# Notebook: a nanobody against a HEAT repeat protein

A single tryptophan stands out on this target's binding site, a large, flat aromatic surface among helices otherwise rich in acidic side chains. The target is a HEAT repeat domain-containing protein from Pseudomonadota, and the binder is a nanobody. The structures were modelled, and every shift in binding was a computed forecast, not a laboratory result.

Target sequence: MNLYNQTLLNEFYSQNFSKEELIKRFDLECYSPAAFISKEIGIASKKENADELEDAITLVFIFNEKDVPVEQLNFLLLEHWHYKHEDIASLLQDIRSESSVECLFKAIQEDYKYLSFDDSYALAIKCIWALGGINNENAKSKLSELCQSDIAIIKSNAENQLARLAHS

Starting nanobody sequence: QVQLVEYGGGSVQAGGYLRLSCVASGSTNFLLSMGWYRQAPGKERELVASIDFGGSTNYADSVKGRFTISRDNAKNTVYLQMNSLKPEDTAVYYCAAKGFKGPRYDYWGQGTQVTVSS

The predicted pose of the binder on its target:
């Protein structure tokens, strides 16, 4: 993104002004918020630049963007060069796209190095919650498979999702 | 940087309620999400509830419908309203926050004890 926008984001992170002021001043370059964010995600992804991706993901939350590019998020969920996996899983949970079932399932089984000492399994649990929210036959099939996990917290969360979906 | 301080822990009988608060100070625009984890003796720390910058919430299945997370941006405070408490909810509750930037960027409070007696 251009220097003006980078400076604005840095000032926002430094408490210089509010979310509302950032939205007012941010230069979307005549794009809609969704189109601007998709462009910035694409640029960051081509470079494999974690810092640029973090700025693009910040804009998703600042603009409360509902038309987040699900295909880009699906791809990024499985990429190892960045640190936004939990945030992406939460976004996919909100989107509830059937196209995300495979990447969410794979992410539960993936080994992300920067999370190797996280014994809460927060990313895996968020992916399980997202599968439950999608609630199609493929998602339920993946949840059933997760009920066979040797990892107790994964197994119990998958069982809970299936139990809740059976009562709806 | 960011400092987190928990308030509101204590002892209550089953069926009771408690309200936890977590006051953040420092660079609070930097924070993408805040939430609550808990750890019972001999167990792993688990995510209880989280709320992101946009107000989207997540809950552990064991607390869904009983616990409510909320955020007061003016006070830089996150709340956990805990209703219909059970002995299984007995744990140390930790406030945690995650920033917009960095590889893994967790801020943690010192924790507050919640004890639910039958």
């Amino acid at each position: 993104m251009n220097l003006y926008n980078q400076t604005l984001l840095n000032e926002f992170y430094s408490q210089n002004f509010s979310k509302e002021e950032l939205i007012k001043r941010f230069d979307l370059e005549c794009y809609s918020p969704a189109a601007f964010i998709s462009k910035e995600i694409g640029i960051a992804s081509k470079k494999e630049n974690a810092d640029e991706l973090e700025d693009a993901i910040t804009l998703v939350f600042i603009f409360n963007e509902k038309d987040v590019p699900v295909e880009q998020l699906n791809f990024l969920l499985l990429e190892h060069w960045h640190y936004k996996h939990e945030d992406i899983a939460s976004l996919l949970q909100d989107i509830r796209s059937e196209s995300s079932v495979e990447c969410l399932f794979k992410a539960i089984q993936e080994d992300y190095k920067y999370l190797s000492f996280d014994d809460s399994y927060a990313l895996a649990i968020k992916c399980i919650w997202a599968l439950g929210g999608i609630n199609n036959e493929n998602a339920k099939s993946k949840l059933s498979e997760l009920c066979q996990s040797d990892i107790a917290i994964i197994k119990s969360n998958a069982e809970n999702q299936l139990a809740r979906l059976a009562h709806s | 940087q960011v400092q987190l301080v928990e308030y509101g822990g204590g002892s209550v009988q089953a069926g009771g309620y408690l309200r936890l608060s977590c006051v953040a100070s420092g660079s609070t625009n930097f924070l993408l999400s805040m939430g609550w984890y808990r750890q019972a003796p001999g167990k792993e720390r688990e995510l209880v509830a989280s709320i992101d910058f946009g107000g989207s919430t997540n809950y552990a299945d064991s607390v869904k419908g009983r616990f409510t997370i909320s955020r007061d941006n003016a006070k830089n405070t996150v709340y956990l309203q805990m209703n219909s408490l059970k002995p299984e909810d007995t744990a140390v509750y930790y406030c945690a926050a995650k920033g917009f930037k960095g590889p893994r960027y967790d801020y943690w409070g010192q924790g507050t004890q919640v004890t639910v007696s039958s």

Residues were numbered sequentially along each chain, not by an antibody scheme. The tryptophan is the target's Trp129, which the starting model placed against the nanobody's Leu47 and Asn58. Beyond it, the target's Asp51, Glu54 and Asp55 formed an acidic patch facing CDR3, while its Phe12, Phe61 and Ile62 offered greasy surface to CDR1 and CDR2. Each variant below was compared with the parent sequence, meaning the best design up to that point.

## Asn29Val and Gly102Ile

The first variant carried two substitutions. In CDR1, Asn29 packed on the target's Phe12 and Gln15. Its side chain hydrogen-bonded to Gln15 and to the backbone of Phe12 and Phe17, and its own backbone also bonded to Gln15. In CDR3, Gly102 made a backbone hydrogen bond to the target's Glu54.

The pair was predicted to bind far more weakly, and the model gave no dependable placement to read new contacts from. Valine's side chain cannot hydrogen-bond, which probably hurt, but the share of each substitution stayed unknown. The parent sequence was kept.

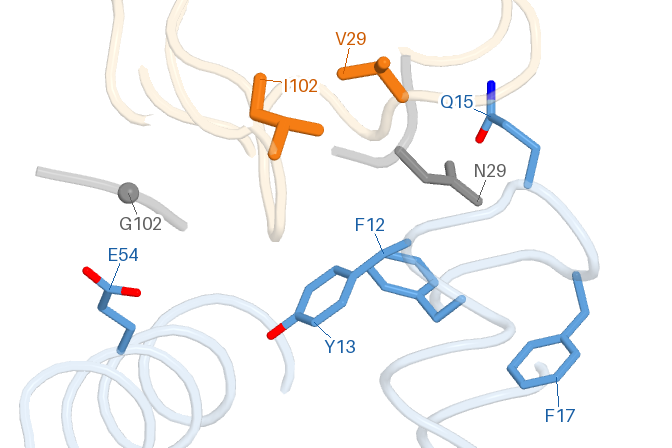
Asn29Val and Gly102Ile are laid onto the earlier design's pose, with old side chains gray, new ones orange, and the target's Phe12, Tyr13, Gln15, Phe17 and Glu54 blue. In every panel, a dashed line is a polar contact in that particular model; the text counts only contacts that most of the models share.

## Lys101Arg and Arg104Glu

Both substitutions fell in CDR3. Lys101 sat in the acidic patch, forming salt bridges with the target's Asp51 and Asp55, hydrogen-bonding to the backbone of Asp51, and packing on Tyr13 and Glu54. Arg104 lay only loosely near the target's Tyr114 and Leu115.

This variant, too, was predicted to bind far more weakly, without a trustworthy pose. Glutamate reversed a charge while arginine preserved one, so the reversal was an obvious suspect, though the pair could not settle it. The parent sequence stood.

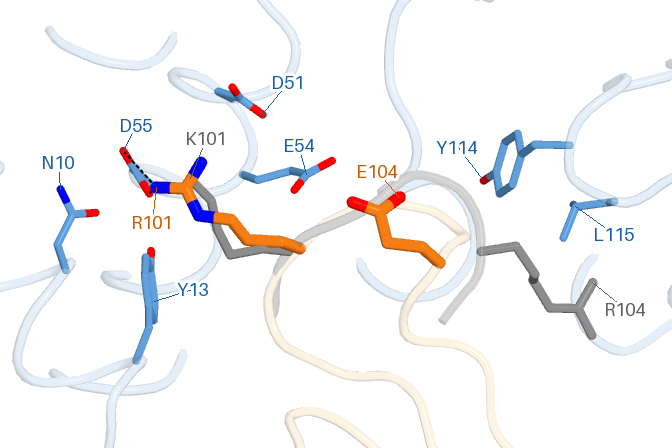
Lys101Arg and Arg104Glu are shown with the target's Asn10, Tyr13, Asp51, Glu54, Asp55, Tyr114 and Leu115.

## Lys101Arg

Here the same lysine substitution was made alone, with Arg104 left in place. The contacts at stake were again those with Asp51, Glu54, Asp55 and Tyr13 of the target.

On its own, Lys101Arg was predicted to weaken binding by a large margin, and the interface could not be modelled reliably. Positive charge was therefore not enough at this position; arginine's greater bulk may have suited the site poorly. What Arg104Glu contributed earlier remained open. The parent sequence did not change.

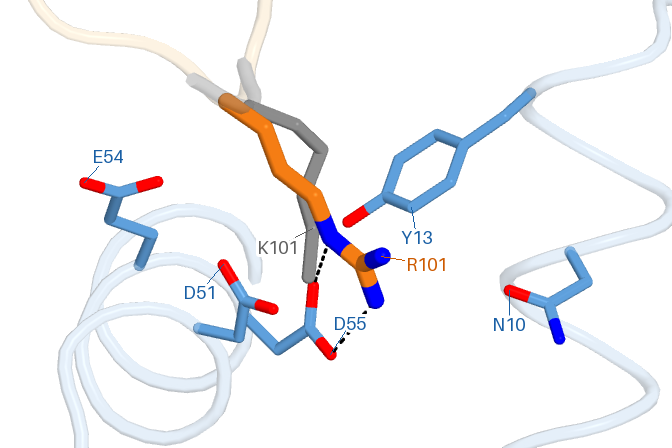
Lys101Arg is shown with the target's Asn10, Tyr13, Asp51, Glu54 and Asp55.

## Gly102Ser

Gly102, next to Lys101 in CDR3, touched the target through its backbone, by a hydrogen bond to Glu54. Serine added a small polar side chain.

The predicted loss was large, again with no pose to rely on. Even a small side chain may have disturbed the backbone contact, an inference that would also fit isoleucine at this position. Glycine stayed in the parent sequence.

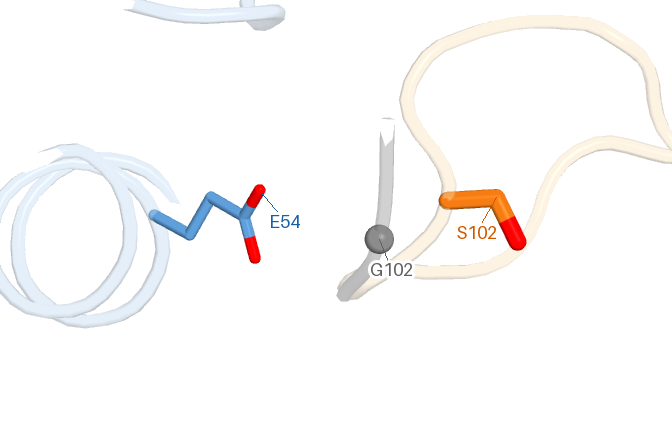
Gly102Ser is shown beside the target's Glu54.

## Gly99Asp

Gly99, also in CDR3, came only loosely near the target's Lys84. Aspartate brought a negative charge towards that positive residue.

Despite the apparent match of charges, the variant was predicted to bind far more weakly, and its placement was unreliable. The sparse contacts do not explain this. Perhaps the loop depended on glycine's lack of a side chain for its shape. The parent sequence was retained.

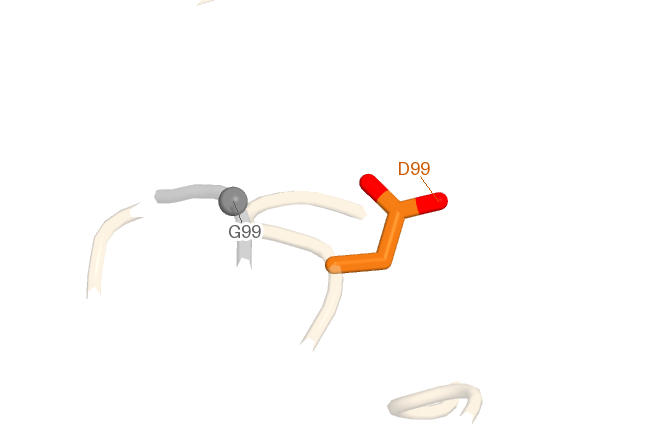
Gly99Asp is shown in close-up, with no target residue near enough to be drawn.

## Lys98Thr and Pro103Tyr

Two more CDR3 positions changed together. Lys98 formed a salt bridge with the target's Asp87, and Pro103 packed on its Tyr83.

The combination was predicted to weaken binding greatly, leaving no credible arrangement at the interface. Threonine is uncharged and cannot replace a salt bridge, a likely part of the loss, although the effect of tyrosine was not separated from it. Neither substitution was carried forward.

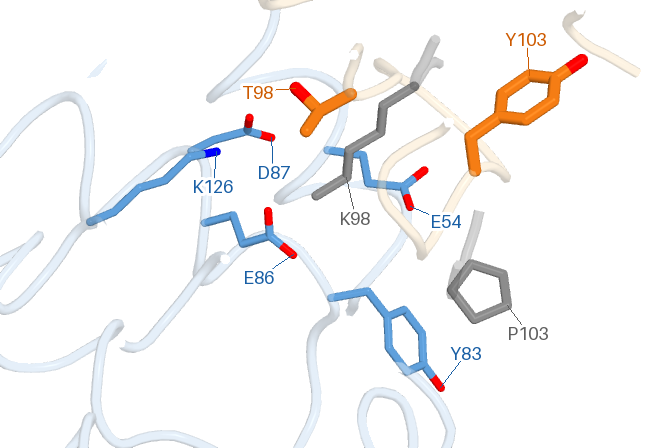
Lys98Thr and Pro103Tyr are shown with the target's Glu54, Tyr83, Glu86, Asp87 and Lys126.

## Phe53Trp and Lys101Ala

In CDR2, Phe53 packed on the target's Phe12, Lys19, Phe61 and Ile62. Tryptophan kept an aromatic side chain there but enlarged it. At the same time, alanine replaced Lys101 in the acidic patch.

The variant was predicted to bind far more weakly, with no well-defined pose. Alanine's small, neutral side chain could not form the lysine's salt bridges, which offers a plausible reason. Whether tryptophan also did harm could not be told. The parent sequence remained as before.

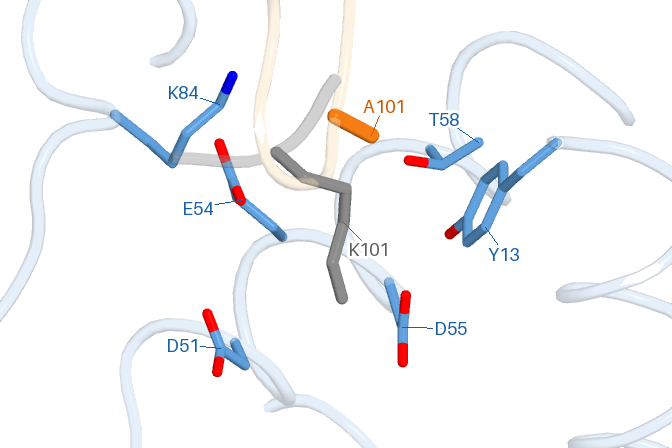
Lys101Ala is shown with the target's Tyr13, Asp51, Glu54, Asp55, Thr58 and Lys84.

## Tyr59Ser and Lys98Arg

Tyr59, in CDR2, lay loosely near the target's Trp129. Lys98, in CDR3, held its salt bridge with Asp87. This variant shortened the first side chain and exchanged one positive charge for another at the second.

It was predicted to bind far more tightly, and both substitutions entered the parent sequence. Ser59 remained only loosely near Trp129. Arg98 kept the salt bridge with Asp87, though it also came close to the like-charged Lys126. Preserving positive charge opposite Asp87 fits the result, but these contacts do not account for so large a gain or divide it between the two.

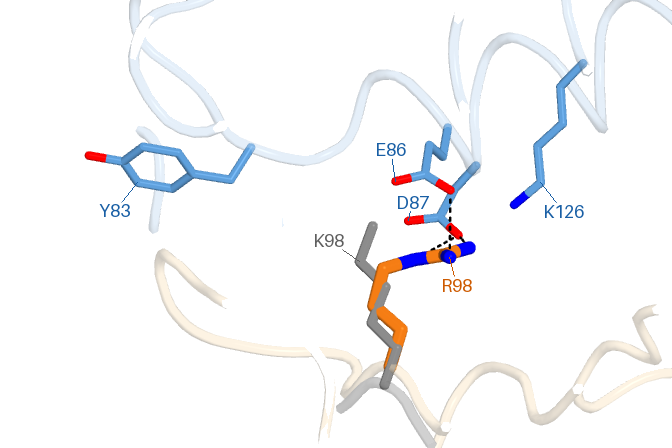
Lys98Arg is shown with the target's Tyr83, Glu86, Asp87 and Lys126.

## Asn29Asp and Phe100Leu

Asn29 still provided the CDR1 contacts around the target's Phe12, Gln15 and Phe17. Phe100, in CDR3, packed on Tyr13, Thr58 and Phe61, and its backbone hydrogen-bonded to Lys84.

The pair was predicted to weaken binding by a wide margin. Asp29 shifted to Lys19, packing on it and hydrogen-bonding to its backbone, but came close to the like-charged Glu20. Leu100 packed on Phe12, Tyr13 and Thr58, without the contacts to Phe61 and Lys84. Phe30 gained packing on Phe12 and Gln15, yet Thr28 lost its hydrogen bond to Gln15. Repulsion between Asp29 and Glu20 may have contributed, but the pair did not isolate it. The parent sequence held.

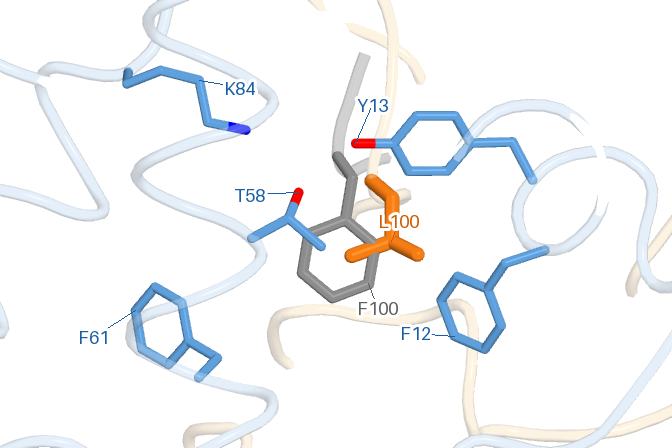
Phe100Leu is shown with the target's Phe12, Tyr13, Thr58, Phe61 and Lys84.

## Ser59Phe and Gly99Trp

This variant placed large aromatic side chains at two positions with little contact: Ser59, loosely near Trp129, and Gly99, loosely near Lys84.

Binding was predicted to be far weaker. Neither Phe59 nor Trp99 gained a firm contact with the target. Elsewhere, Asp61 gained a salt bridge with Arg164 and Lys101 gained one with Glu54, while Asn29 lost its packing on Phe12 and its backbone bond to Gln15. Thr28 also lost its bond to Gln15. The added bulk may have disturbed the loops, though the contacts do not prove it. The parent sequence was unchanged.

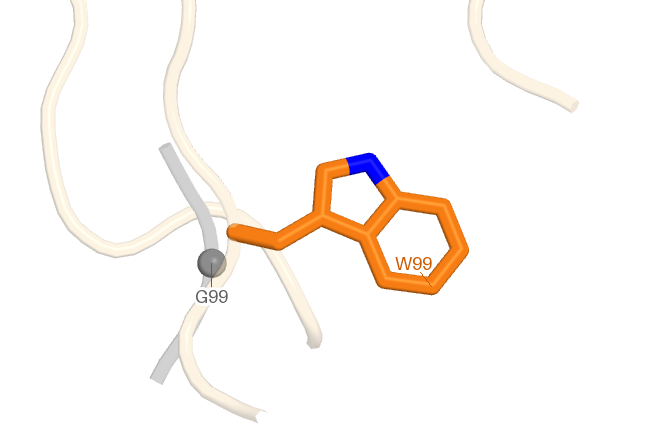
Gly99Trp is shown in close-up, with no target residue near enough to be drawn.

## Ser27Arg

Ser27, at the start of CDR1, lay loosely near the target's Tyr13 and Gln15. Arginine offered a longer, positively charged side chain.

Predicted binding was essentially level with that of the parent sequence, which was kept. Arg27 hydrogen-bonded to the backbone of Tyr13, and Ser56 gained a hydrogen bond to Asp94. Asp52, however, came close to the like-charged Asp94, which may have offset some of the benefit.

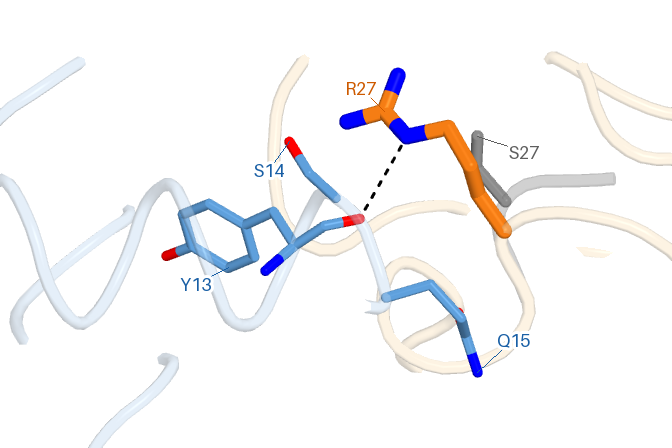
Ser27Arg is shown with the target's Tyr13, Ser14 and Gln15.

## Phe53Asp and Ser59Tyr

Phe53 packed against the target's Phe12, Lys19, Phe61 and Ile62. Here it became aspartate, while Ser59 returned to the tyrosine of the starting design.

The variant was predicted to bind far more weakly, and its pose could not be trusted. A charged aspartate was probably a poor replacement among mostly greasy neighbours, despite the nearby Lys19. Ser59Tyr may have played a part as well. The parent sequence was retained.

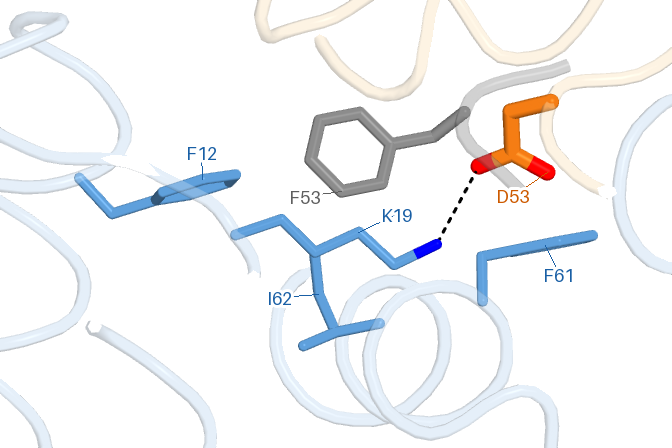
Phe53Asp is shown with the target's Phe12, Lys19, Phe61 and Ile62.

## Ser50Phe

Ser50, in CDR2, had no steady contact with the target. Phenylalanine introduced a large aromatic side chain.

This variant was predicted to bind more tightly, and Phe50 joined the parent sequence. It packed on the target's Ser90, Lys126 and Trp129. Nearby, Asp52 hydrogen-bonded to Ser90 and Ser56 to Asp94, although Asp52 also lay near the like-charged Asp94. The likely benefit was new greasy, aromatic contact with Trp129.

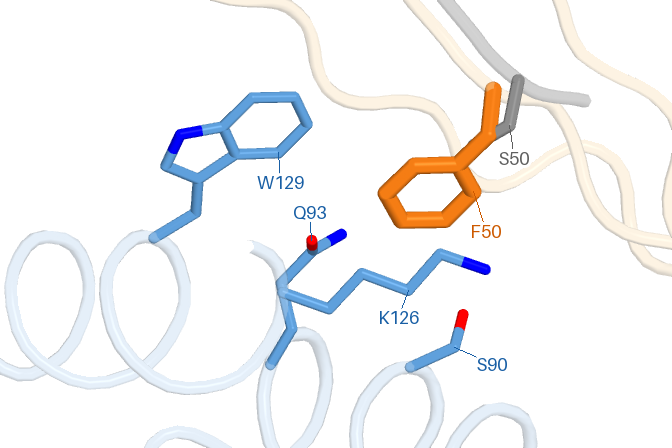
Ser50Phe is shown with the target's Ser90, Gln93, Lys126 and Trp129.

## Asn29Gly and Phe30Trp

In this parent sequence, Asn29 packed on Gln15 and hydrogen-bonded to it through its backbone. Its CDR1 neighbour, Phe30, had no steady contact with the target. The variant removed the side chain at 29 and enlarged the aromatic one at 30.

It was predicted to strengthen binding plainly, and both substitutions were carried forward. Gly29 lay only loosely near Tyr13 and Gln15. Trp30 packed on Phe12 and Gln15, and its side chain hydrogen-bonded to the backbone of Phe12 and Phe17. Phe53 lost its packing on Phe61. Tryptophan can both pack and hydrogen-bond, which probably helped, but glycine's share was not isolated.

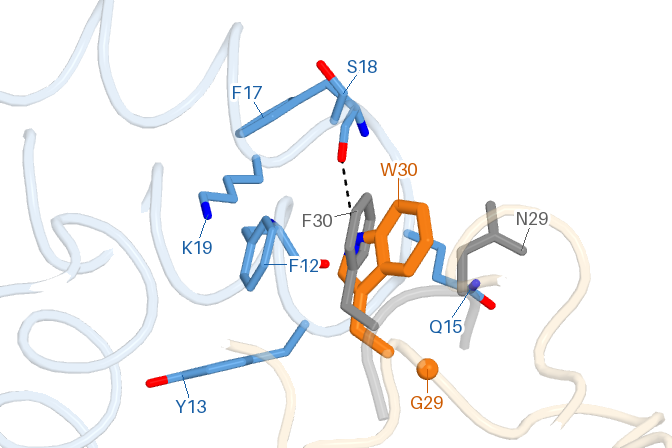
Phe30Trp and Asn29Gly are shown with the target's Phe12, Tyr13, Gln15, Phe17, Ser18 and Lys19.

## Lys101Ser

By now Lys101 formed salt bridges with all three acidic residues, Asp51, Glu54 and Asp55, along with its bond to the backbone of Asp51 and its packing on Tyr13. Serine was both shorter and neutral.

Predicted binding fell sharply. Ser101 kept only a loose approach to Glu54. Trp30 lost its bond to the backbone of Phe17, and Lys64 its packing on Arg164. Losing the positive charge within the acidic patch is the likeliest reason. The parent sequence kept its lysine.

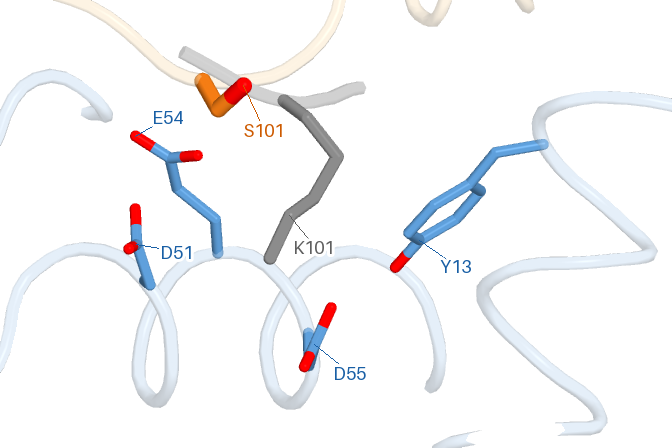
Lys101Ser is shown with the target's Tyr13, Asp51, Glu54 and Asp55.

## Phe50Gln

Phe50 packed on Ser90, Lys126 and Trp129. Glutamine replaced its aromatic ring with a polar side chain.

The variant was predicted to bind more weakly, a plain rather than drastic loss. Gln50 hydrogen-bonded to Lys126 but no longer packed on Trp129. Asp52 lost its bond to Ser90, the backbone of Thr57 its bond to Gln93, and Lys64 its packing on Arg164. The new polar contact probably did not make up for the lost aromatic packing. Phenylalanine stayed.

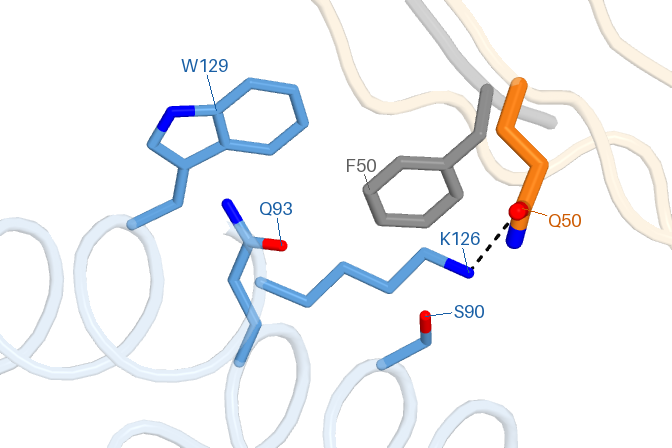
Phe50Gln is shown with the target's Ser90, Gln93, Lys126 and Trp129.

## Phe50Glu and Lys101His

Two established contact points changed at once: Phe50, against Trp129, and Lys101, in the acidic patch.

The pair was predicted to weaken binding greatly, and no reliable pose emerged. Histidine is mostly uncharged near neutral pH, so it was probably a weak substitute for lysine. The cost of Glu50 could not be separated. The parent sequence was kept.

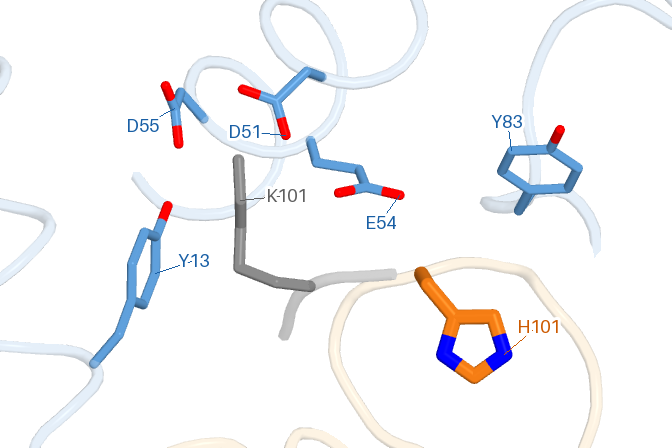
Lys101His is laid onto the earlier design's pose, with the target's Tyr13, Asp51, Glu54, Asp55 and Tyr83.

## Leu32Tyr and Pro103Tyr

Leu32, in CDR1, packed on the target's Phe61 and Asp87, while Pro103, in CDR3, packed on Tyr83. Both became tyrosine.

The variant was predicted to bind far more weakly, even though Tyr32 and Tyr103 packed on the same target residues as their predecessors. Asp52 lost its bond to Ser90, Thr57 its backbone bond to Gln93, and Lys64 its packing on Arg164. Phe50Gln had lost those same contacts with a smaller penalty, so they do not fully explain the result. The parent sequence was not altered.

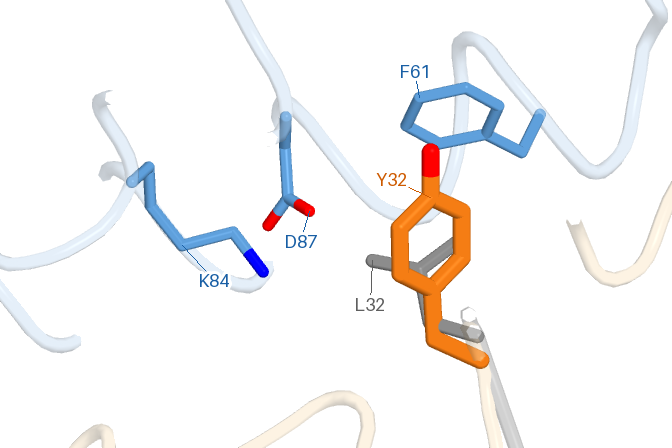
Leu32Tyr is shown with the target's Phe61, Lys84 and Asp87.

## The best design

The best overall was the variant that introduced Asn29Gly and Phe30Trp, which also carried Tyr59Ser, Lys98Arg and Ser50Phe. It was predicted to bind far more tightly than the starting design.

Final nanobody sequence: QVQLVEYGGGSVQAGGYLRLSCVASGSTGWLLSMGWYRQAPGKERELVAFIDFGGSTNSADSVKGRFTISRDNAKNTVYLQMNSLKPEDTAVYYCAARGFKGPRYDYWGQGTQVTVSS

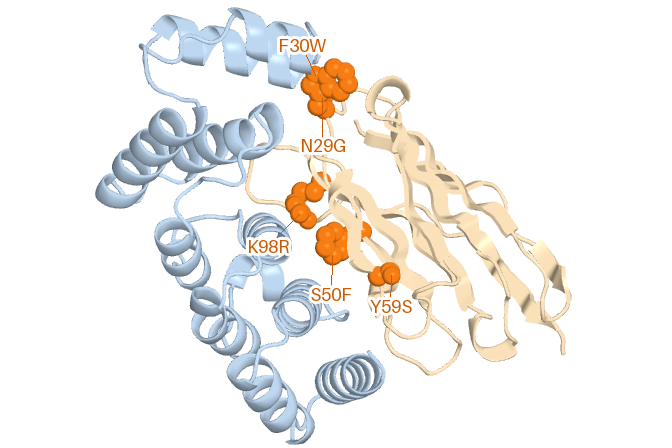
The whole final complex is shown with the target pale blue, the binder pale orange, and the side chains that differ from the start as orange spheres.

## What this target wants from a binder

The predictions favored lysine at 101, facing the target's Asp51, Glu54 and Asp55. Arginine and serine each failed there alone, and alanine and histidine failed in pairs, so both charge and side-chain shape seem to matter. At 98, a positive side chain suited Glu86 and Asp87; arginine appeared in a much better pair, threonine in a much worse one.

Position 50 favored phenylalanine against Trp129. Serine and glutamine were both predicted to be weaker there, and glutamate failed only in company. Tryptophan at 30, beside Phe12 and Gln15, was favored together with glycine at 29. Greasy side chains at 32, 53 and 100 remained the safer choice, but their replacements were tested only in pairs.

The predictions advised against side chains at 102, where serine failed alone, and at 99, where aspartate did. Proline at 103 was best left in place, with less certainty, since tyrosine was never tried there alone. Asn58, bonded to Gln93, and Asp61, bridged to Arg164, also supported the final interface; neither was varied, so keeping them is a precaution rather than a tested rule.